Designing a nanobody against an archaeal nucleotidyltransferase domain protein

The target is a nucleotidyltransferase domain protein from Archaea, and this sequence may be just one domain of it: MSFNLNKELELIKKIKGFEHVRFIFLYGSTATGSAMKDSDIDIGIYYEGPENEASKFRLKVLIELASDKYDVKIFQQLPLYIKKEVIKGKLIYSNDLSFVNEVALDTIKDFNYFKKYYYDYIGLEMIT

The binding site is mostly helical, with some strand and loop, and mixes hydrophobic and polar side chains. Every structure and binding effect described here is computed, and none is measured.

The binder is a 112-residue nanobody, which starts as: EVQLVESGGGLVQAGGSLRLSCVASGITIEDHYMAWYRQPPGNERDWVATILGQLILYADSVKGRFTVSRDNAKNTLYLQMNSLEPEDTATYYCWDAFNDIWGQGTLVTVSS

Predicted structure:
């Protein structure tokens, strides 16, 4: 059975503040199809607005989904290496695909720059 | 040992079609952000198209004429180019953003 979040997305769309959501990714083992039956469902949401409003929206999503199997994160609040993992996942919602591409590319460029800078600083070869 | 190799370029008349291939070796590109760029003679590289999972995007100048696709079994990225115009003349490069690796490029020349 192919995994999707159609019912979850319908619930999320009804939450006040959804008009600020630019995209939603399913990521982690569930997105790659490698998840075991009891694995968490990792959801990354890009919420355009102040950090505190994004955090309130995250909590509203968790309440609306009403299950501890969902791990919901705000994309902008994630560490860079986690952001990279999110964009490798499955895009389940977007209001502007060009924006998703821009954010994904910026994330990859930032990750590559940080990795190259750190390895140059300690004198190591780049390791992929 | 890790490399991307483009092929399929050549001389084509305006209105014609070409299919470019980018074969990856030493890495697996299945879930990678892969992109096509092109560099017209004497100019900078311009973005052409991106594929990342289900996300497929095109530059406005090629939208509707170019199609990007990926064959995971062959570890190969494709660019189908239709309705070619002289302005499409360029060296075309594939790029794996996660590894920051470019191919050597394949030249496409579109004559009027």
């Amino acid at each position: 059975m192919s995994f999707n979040l159609n019912k979850e997305l319908e619930l999320i769309k009804k939450i006040k503040g959804f008009e600020h959501v630019r995209f939603i990714f399913l990521y982690g083992s569930t997105a790659t199809g490698s998840a075991m039956k009891d694995s968490d469902i990792d959801i990354g949401i890009y919420y355009e607005g102040p950090e505190n409003e994004a955090s309130k929206f995250r909590l509203k999503v968790l309440i609306e989904l009403a299950s501890d199997k969902y791990d919901v994160k705000i994309f902008q609040q994630l560490p860079l290496y986690i952001k990279k993992e999110v964009i490798k996942g499955k895009l389940i919602y977007s209001n502007d695909l060009s924006f998703v591409n821009e954010v994904a590319l910026d994330t990859i460029k930032d990750f590559n720059y940080f990795k190259k800078y750190y390895y140059d600083y300690i004198g190591l070869e780049m390791i992929t | 040992e890790v490399q991307l190799v483009e092929s399929g370029g050549g001389l084509v008349q305006a209105g014609g079609s070409l299919r470019l291939s980018c074969v990856a070796s030493g890495i697996t590109i299945e879930d990678h952000y892969m992109a096509w760029y092109r560099q017209p003679p004497g100019n900078e590289r311009d973005w052409v198209a991106t594929i990342l999972g289900q996300l497929i995007l095109y530059a406005d100048s090629v939208k509707g004429r170019f199609t990007v696709s990926r064959d995971n079994a062959k570890n190969t990225l494709y660019l189908q180019m239709n309705s070619l115009e002289p302005e499409d003349t360029a060296t075309y490069y594939c790029w794996d953003a996660f590894n920051d690796i470019w191919g050597q490029g394949t030249l496409v020349t579109v004559s009027s």

Numbering runs sequentially along each chain and follows no antibody scheme. The starting design meets the target with all three of its binding loops, CDR1, CDR2 and CDR3. Each variant is built on the running best and compared with it.

Binder I56, in CDR2, makes no lasting contact with the target. What does I56E do?

The variant is predicted to bind more tightly and becomes the running best. E56 makes no lasting contact either, but the interface adjusts. Binder L52 reaches target I108, binder K63 meets target L97, and binder Q54 forms a backbone-to-backbone hydrogen bond with target K88. Binder L57 leaves target L97, and binder A97 loses its backbone hydrogen bond to target N112. Any benefit from the glutamate seems indirect.

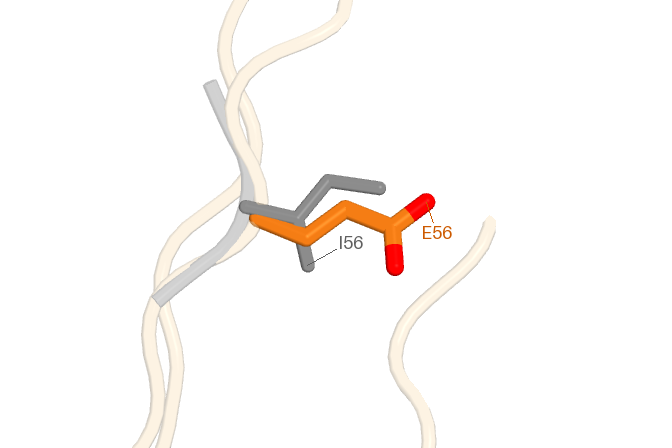
I56E, with the old binder laid onto the new pose and no target residue near enough to draw; close-ups show old side chains in gray, new ones in orange and target residues in blue. Only one of the repeated predictions is pictured each time, with dashes for its possible hydrogen bonds; a bond that most other predictions lack is treated as absent in the text.

In the running best, binder F98 of CDR3 rests against target N112. How does F98D fare?

Computed binding goes up, and the change is kept. D98 forms a hydrogen bond with target N112. The asparagine's amide can donate a hydrogen to a carboxylate, which probably makes aspartate a better partner than a nonpolar ring.

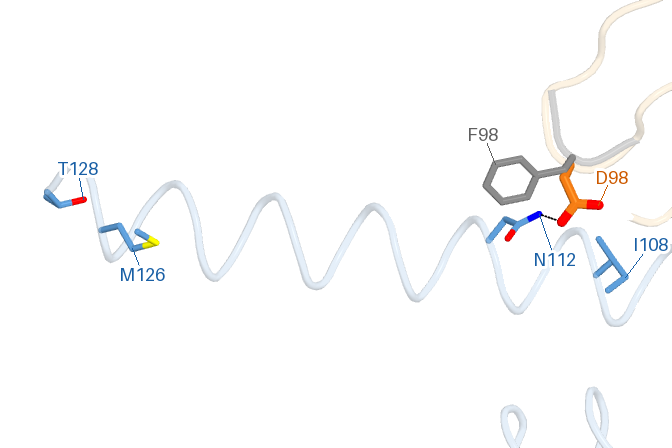
F98D, with target I108, N112, M126 and T128.

Binder L57, in CDR2, lies against target V100 and N101. What follows from L57A?

This variant is expected to be a weaker binder and is dropped. A57 touches only target N101, and the pose shifts. Binder W47 loses target N101, binder L52 loses target K88, and the hydrogen bond from binder T50 to target N101 becomes a simple contact. New contacts, from the backbone of binder D31 to target K88 and from binder L55 to target V100, apparently do not compensate. Leucine's bulk may help seat the loop.

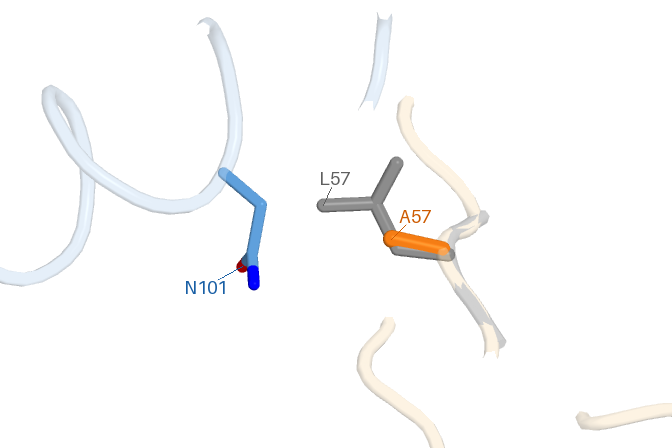
L57A beside target N101, with the old binder laid onto the new pose.

Binder T28, in CDR1, has no consistent partner on the target. What is the effect of T28D?

Computed binding stays about the same, and the running best keeps its threonine. D28 finds no partner either, so the added charge probably lies too far away to matter.

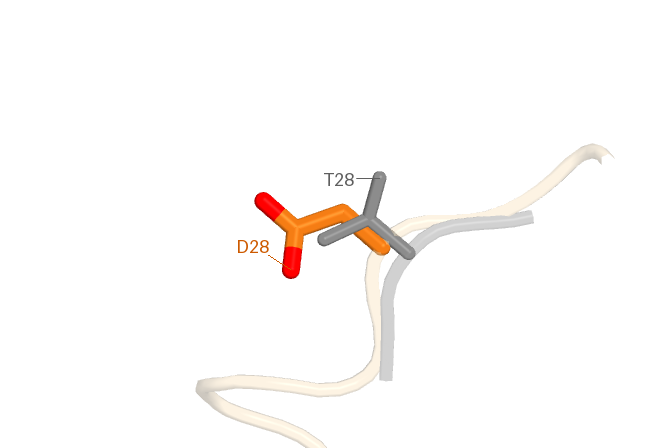
T28D, with no target residue close enough to be drawn.

Binder Y33, in CDR1, hydrogen-bonds to target N101 and covers target A104, L105 and I108. Binder L52, in CDR2, touches target I87, K88 and I108. What happens with Y33S and L52D together?

The pair is predicted to bind far more weakly and is discarded. The binder can no longer be placed reliably on the target. Removing a ring and bringing a charge to a largely hydrophobic patch could each be costly, but their effects cannot be separated here.

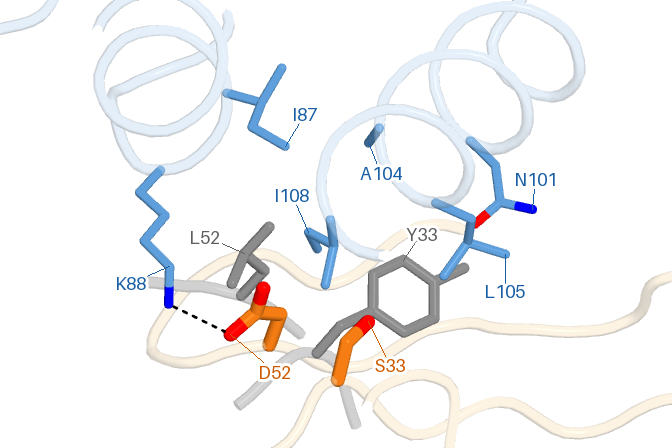
Y33S and L52D, with target I87, K88, N101, A104, L105 and I108.

Binder L55, in CDR2, now sits against target F25 and L91. How does L55Y compare?

Computed binding goes down sharply, so leucine stays. No trustworthy binding arrangement emerges. Both target residues are hydrophobic and lie in strands, and the space beside them may be too tight for a rigid ring.

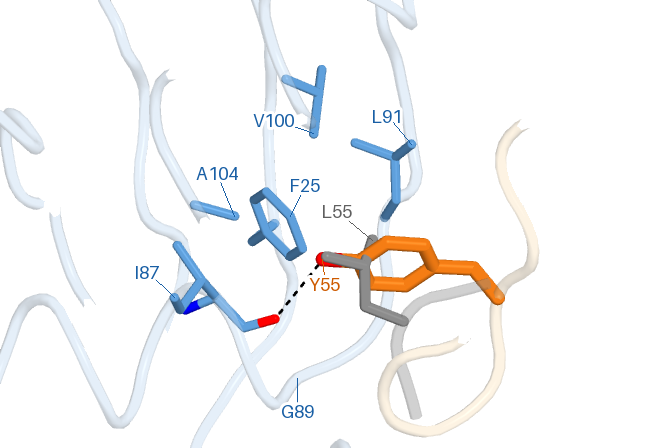
L55Y, with target residues including F25, I87, L91 and V100.

Binder D100, in CDR3, stays largely clear of the target. What comes of D100N?

Predicted binding is essentially unchanged, and the running best stands. N100 also stays clear, which suggests that the charge at this position matters little.

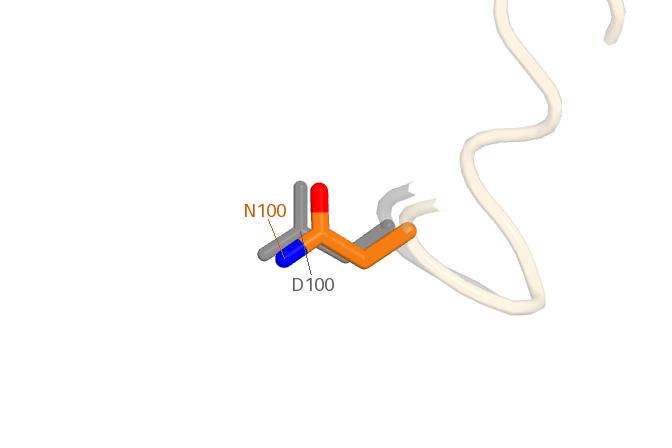
D100N, with no target residue within drawing range.

Binder Y33 bonds to target N101 and lies across target A104, L105 and I108. What does Y33Q do by itself?

The result is expected to be a much weaker binder, with no dependable pose, and it is set aside. Glutamine can form hydrogen bonds, but it probably cannot replace the broad, flat surface that tyrosine lays on these hydrophobic helix residues.

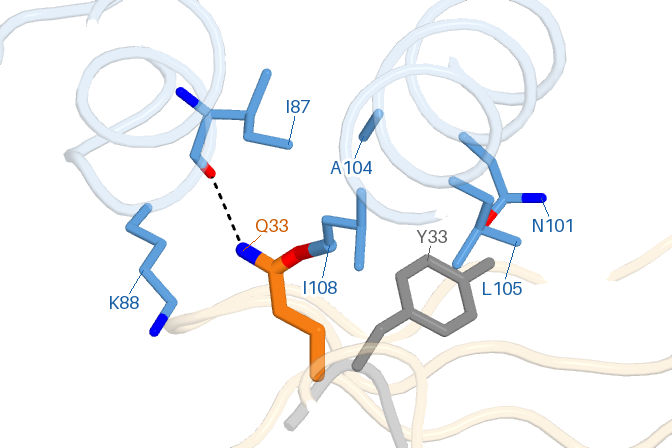
Y33Q, with target residues including N101, A104, L105 and I108.

Binder Q54, in CDR2, hydrogen-bonds to the backbone of target A31 and, through its own backbone, to that of target K88. Binder D100 has no regular contact. How do Q54I and D100N perform together?

This variant is predicted to bind more tightly, and both changes enter the running best. I54 trades the hydrogen bonds for close packing against target G89 and K90, and binder W47 gains contact with target S98. N100 remains away from the target. Because D100N alone makes no appreciable difference, Q54I is the likely cause. Isoleucine may fit well over the bare glycine and the hydrocarbon stretch of the lysine.

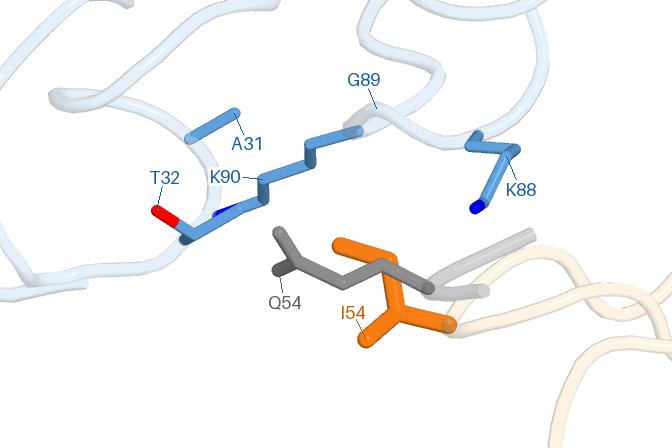
Q54I, with target A31, T32, K88, G89 and K90.

Binder Y33 still meets target N101, A104, L105 and I108, while binder I54 covers target G89 and K90. What is the result of Y33D with I54V?

Computed binding falls steeply, and neither change is kept. The pose becomes uncertain. Given the result for Y33Q, losing the tyrosine is the likelier cause, though the effect of the shorter valine on its own is unknown.

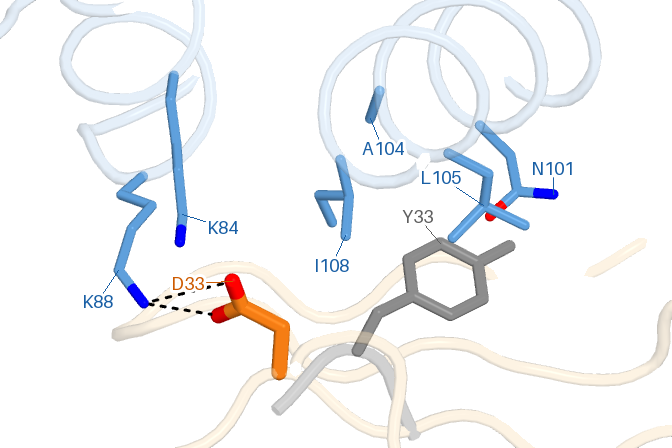
Y33D, with target residues including K88, N101, A104, L105 and I108.

Binder L52 nestles against target I87, K88 and I108. What does L52I, a change to its isomer, bring?

The variant is predicted to bind much more weakly, and leucine is retained. I52 touches the same three residues, so its own contacts do not explain the drop. Elsewhere, binder W47 loses target S98, binder K63 loses target L97, and binder D98 loses its hydrogen bond to target N112. Branching closer to the backbone may subtly alter how the whole nanobody sits.

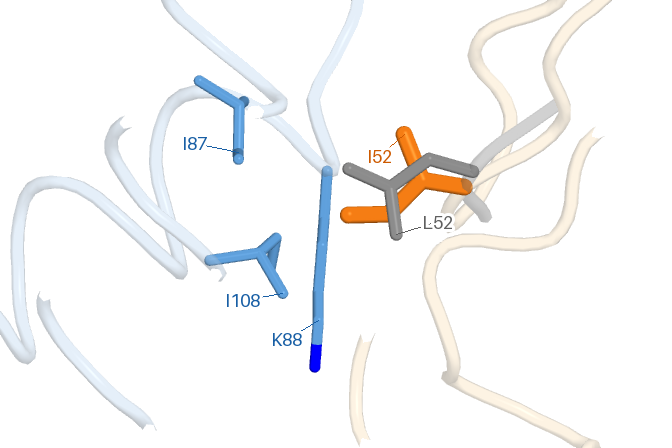
L52I, with target I87, K88 and I108.

Binder D98 holds a hydrogen bond with target N112. Where does D98Y lead?

It gives what is expected to be a far weaker binder, so aspartate remains. Y98 leans on target N112 without a hydrogen bond, much as the earlier phenylalanine does. A compact polar partner seems to suit this spot better than either ring.

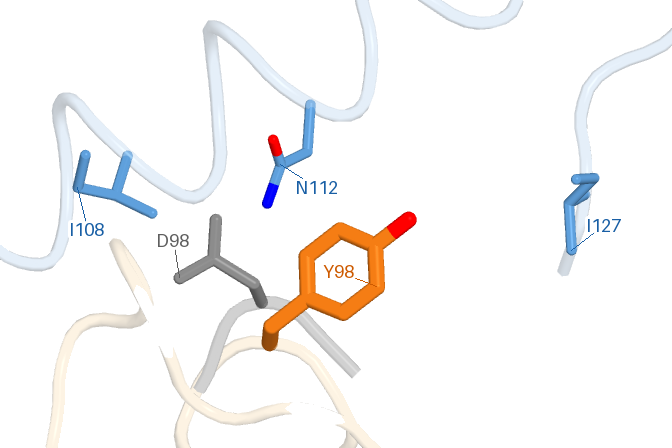
D98Y, with target I108, N112 and I127.

Binder L55 contacts target F25 and L91, and binder A97, in CDR3, only grazes target L105. What do L55F and A97W do in combination?

Computed binding goes down a long way, and the pair is rejected. The binder has no convincing placement. As with L55Y, a ring at binder position 55 may not fit, but the bulky tryptophan could also crowd the interface, and neither is tested alone.

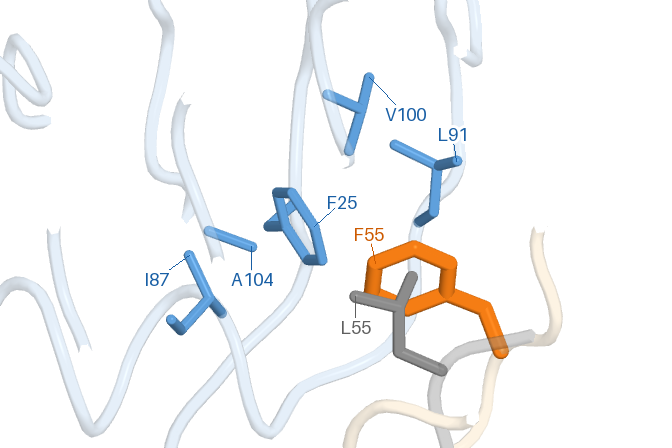
L55F, with target F25, I87, L91, V100 and A104.

Binder L57 rests on target V100 and N101, and binder D98 bonds to target N112. How does the pairing of L57R and D98S turn out?

It is predicted to bind far more weakly, and the running best is unchanged. No reliable model of the complex results. A long, charged arginine may be ill suited to target V100, and serine may not preserve the bond to target N112. This variant alone cannot divide the blame.

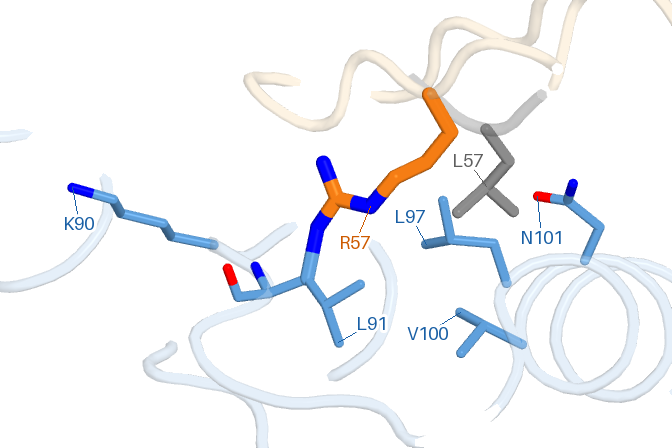
L57R, with target K90, L91, L97, V100 and N101.

Binder Y33 and L52 both touch target I108, with the tyrosine also reaching target N101, A104 and L105, and the leucine target I87 and K88. What happens with Y33T and L52T?

A much weaker binder is expected, and both changes are dropped. T33 retains only target I108, T52 just brushes target I87 and K88, and binder D98 loses its hydrogen bond to target N112. Together, the threonines seem too small to cover this patch.

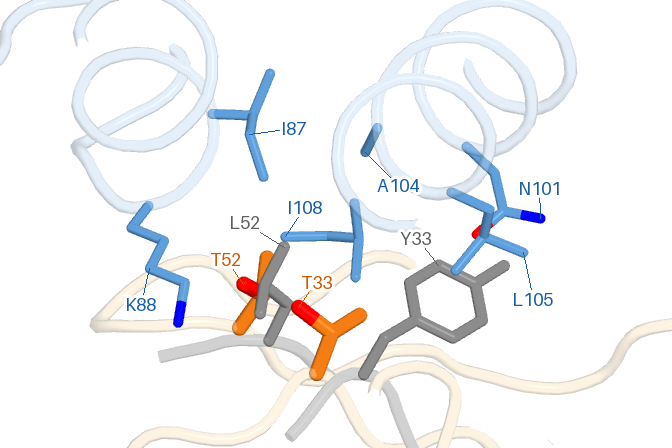
Y33T and L52T, with target I87, K88, N101, A104, L105 and I108.

Binder D98 has target N112 as its hydrogen-bond partner. What does D98S do alone?

Computed binding goes down, and aspartate is kept. S98 makes only faint contact with target I108 and N112, probably because it is too short to form the bond. The loss is smaller than with L57R alongside it, suggesting that the arginine carries a cost of its own.

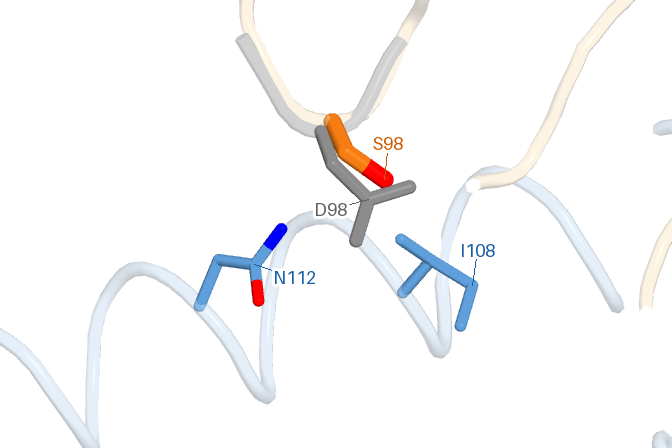
D98S, with target I108 and N112.

The best design overall carries Q54I, I56E, F98D and D100N. It is predicted to bind far more tightly than the starting design, with a confidently modelled interface. Its sequence is: EVQLVESGGGLVQAGGSLRLSCVASGITIEDHYMAWYRQPPGNERDWVATILGILELYADSVKGRFTVSRDNAKNTLYLQMNSLEPEDTATYYCWDADNNIWGQGTLVTVSS

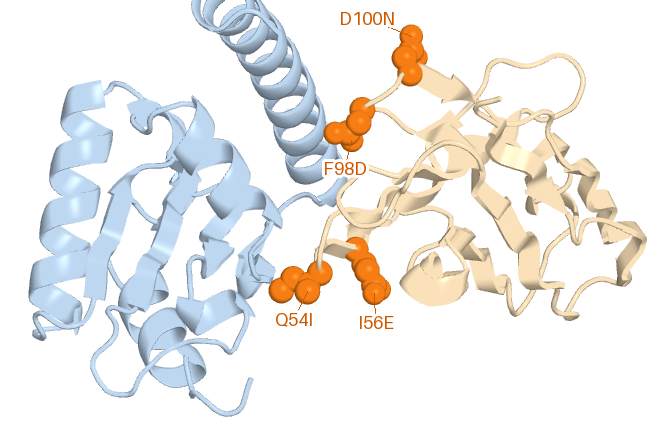
The whole final complex, with the target in pale blue, the binder in pale orange and the side chains that differ from the start as orange spheres.

For this target, the predictions favor closely fitted hydrophobic side chains supported by a few hydrogen bonds. Tyrosine at binder position 33 covers target A104, L105 and I108 while bonding to target N101. CDR2 does best with aliphatic residues: leucine at 52 against target I87, K88 and I108, isoleucine at 54 over target G89 and K90, leucine at 55 against target F25 and L91, and leucine at 57 against target V100 and N101. Aspartate at binder position 98 supplies the hydrogen bond to target N112. Binder W47, T50, K63 and W95 also contribute contacts, though their alternatives are untested. Glutamate at binder position 56 seems to help indirectly, while the changes tried at 28 and 100 matter little.

The predictions argue against smaller polar residues at binder position 33, aromatic rings at 55 or 98, serine at 98, and alanine or probably arginine at 57. Shape appears to count as much as hydrophobicity, since even isoleucine in place of binder L52 is predicted to weaken binding greatly.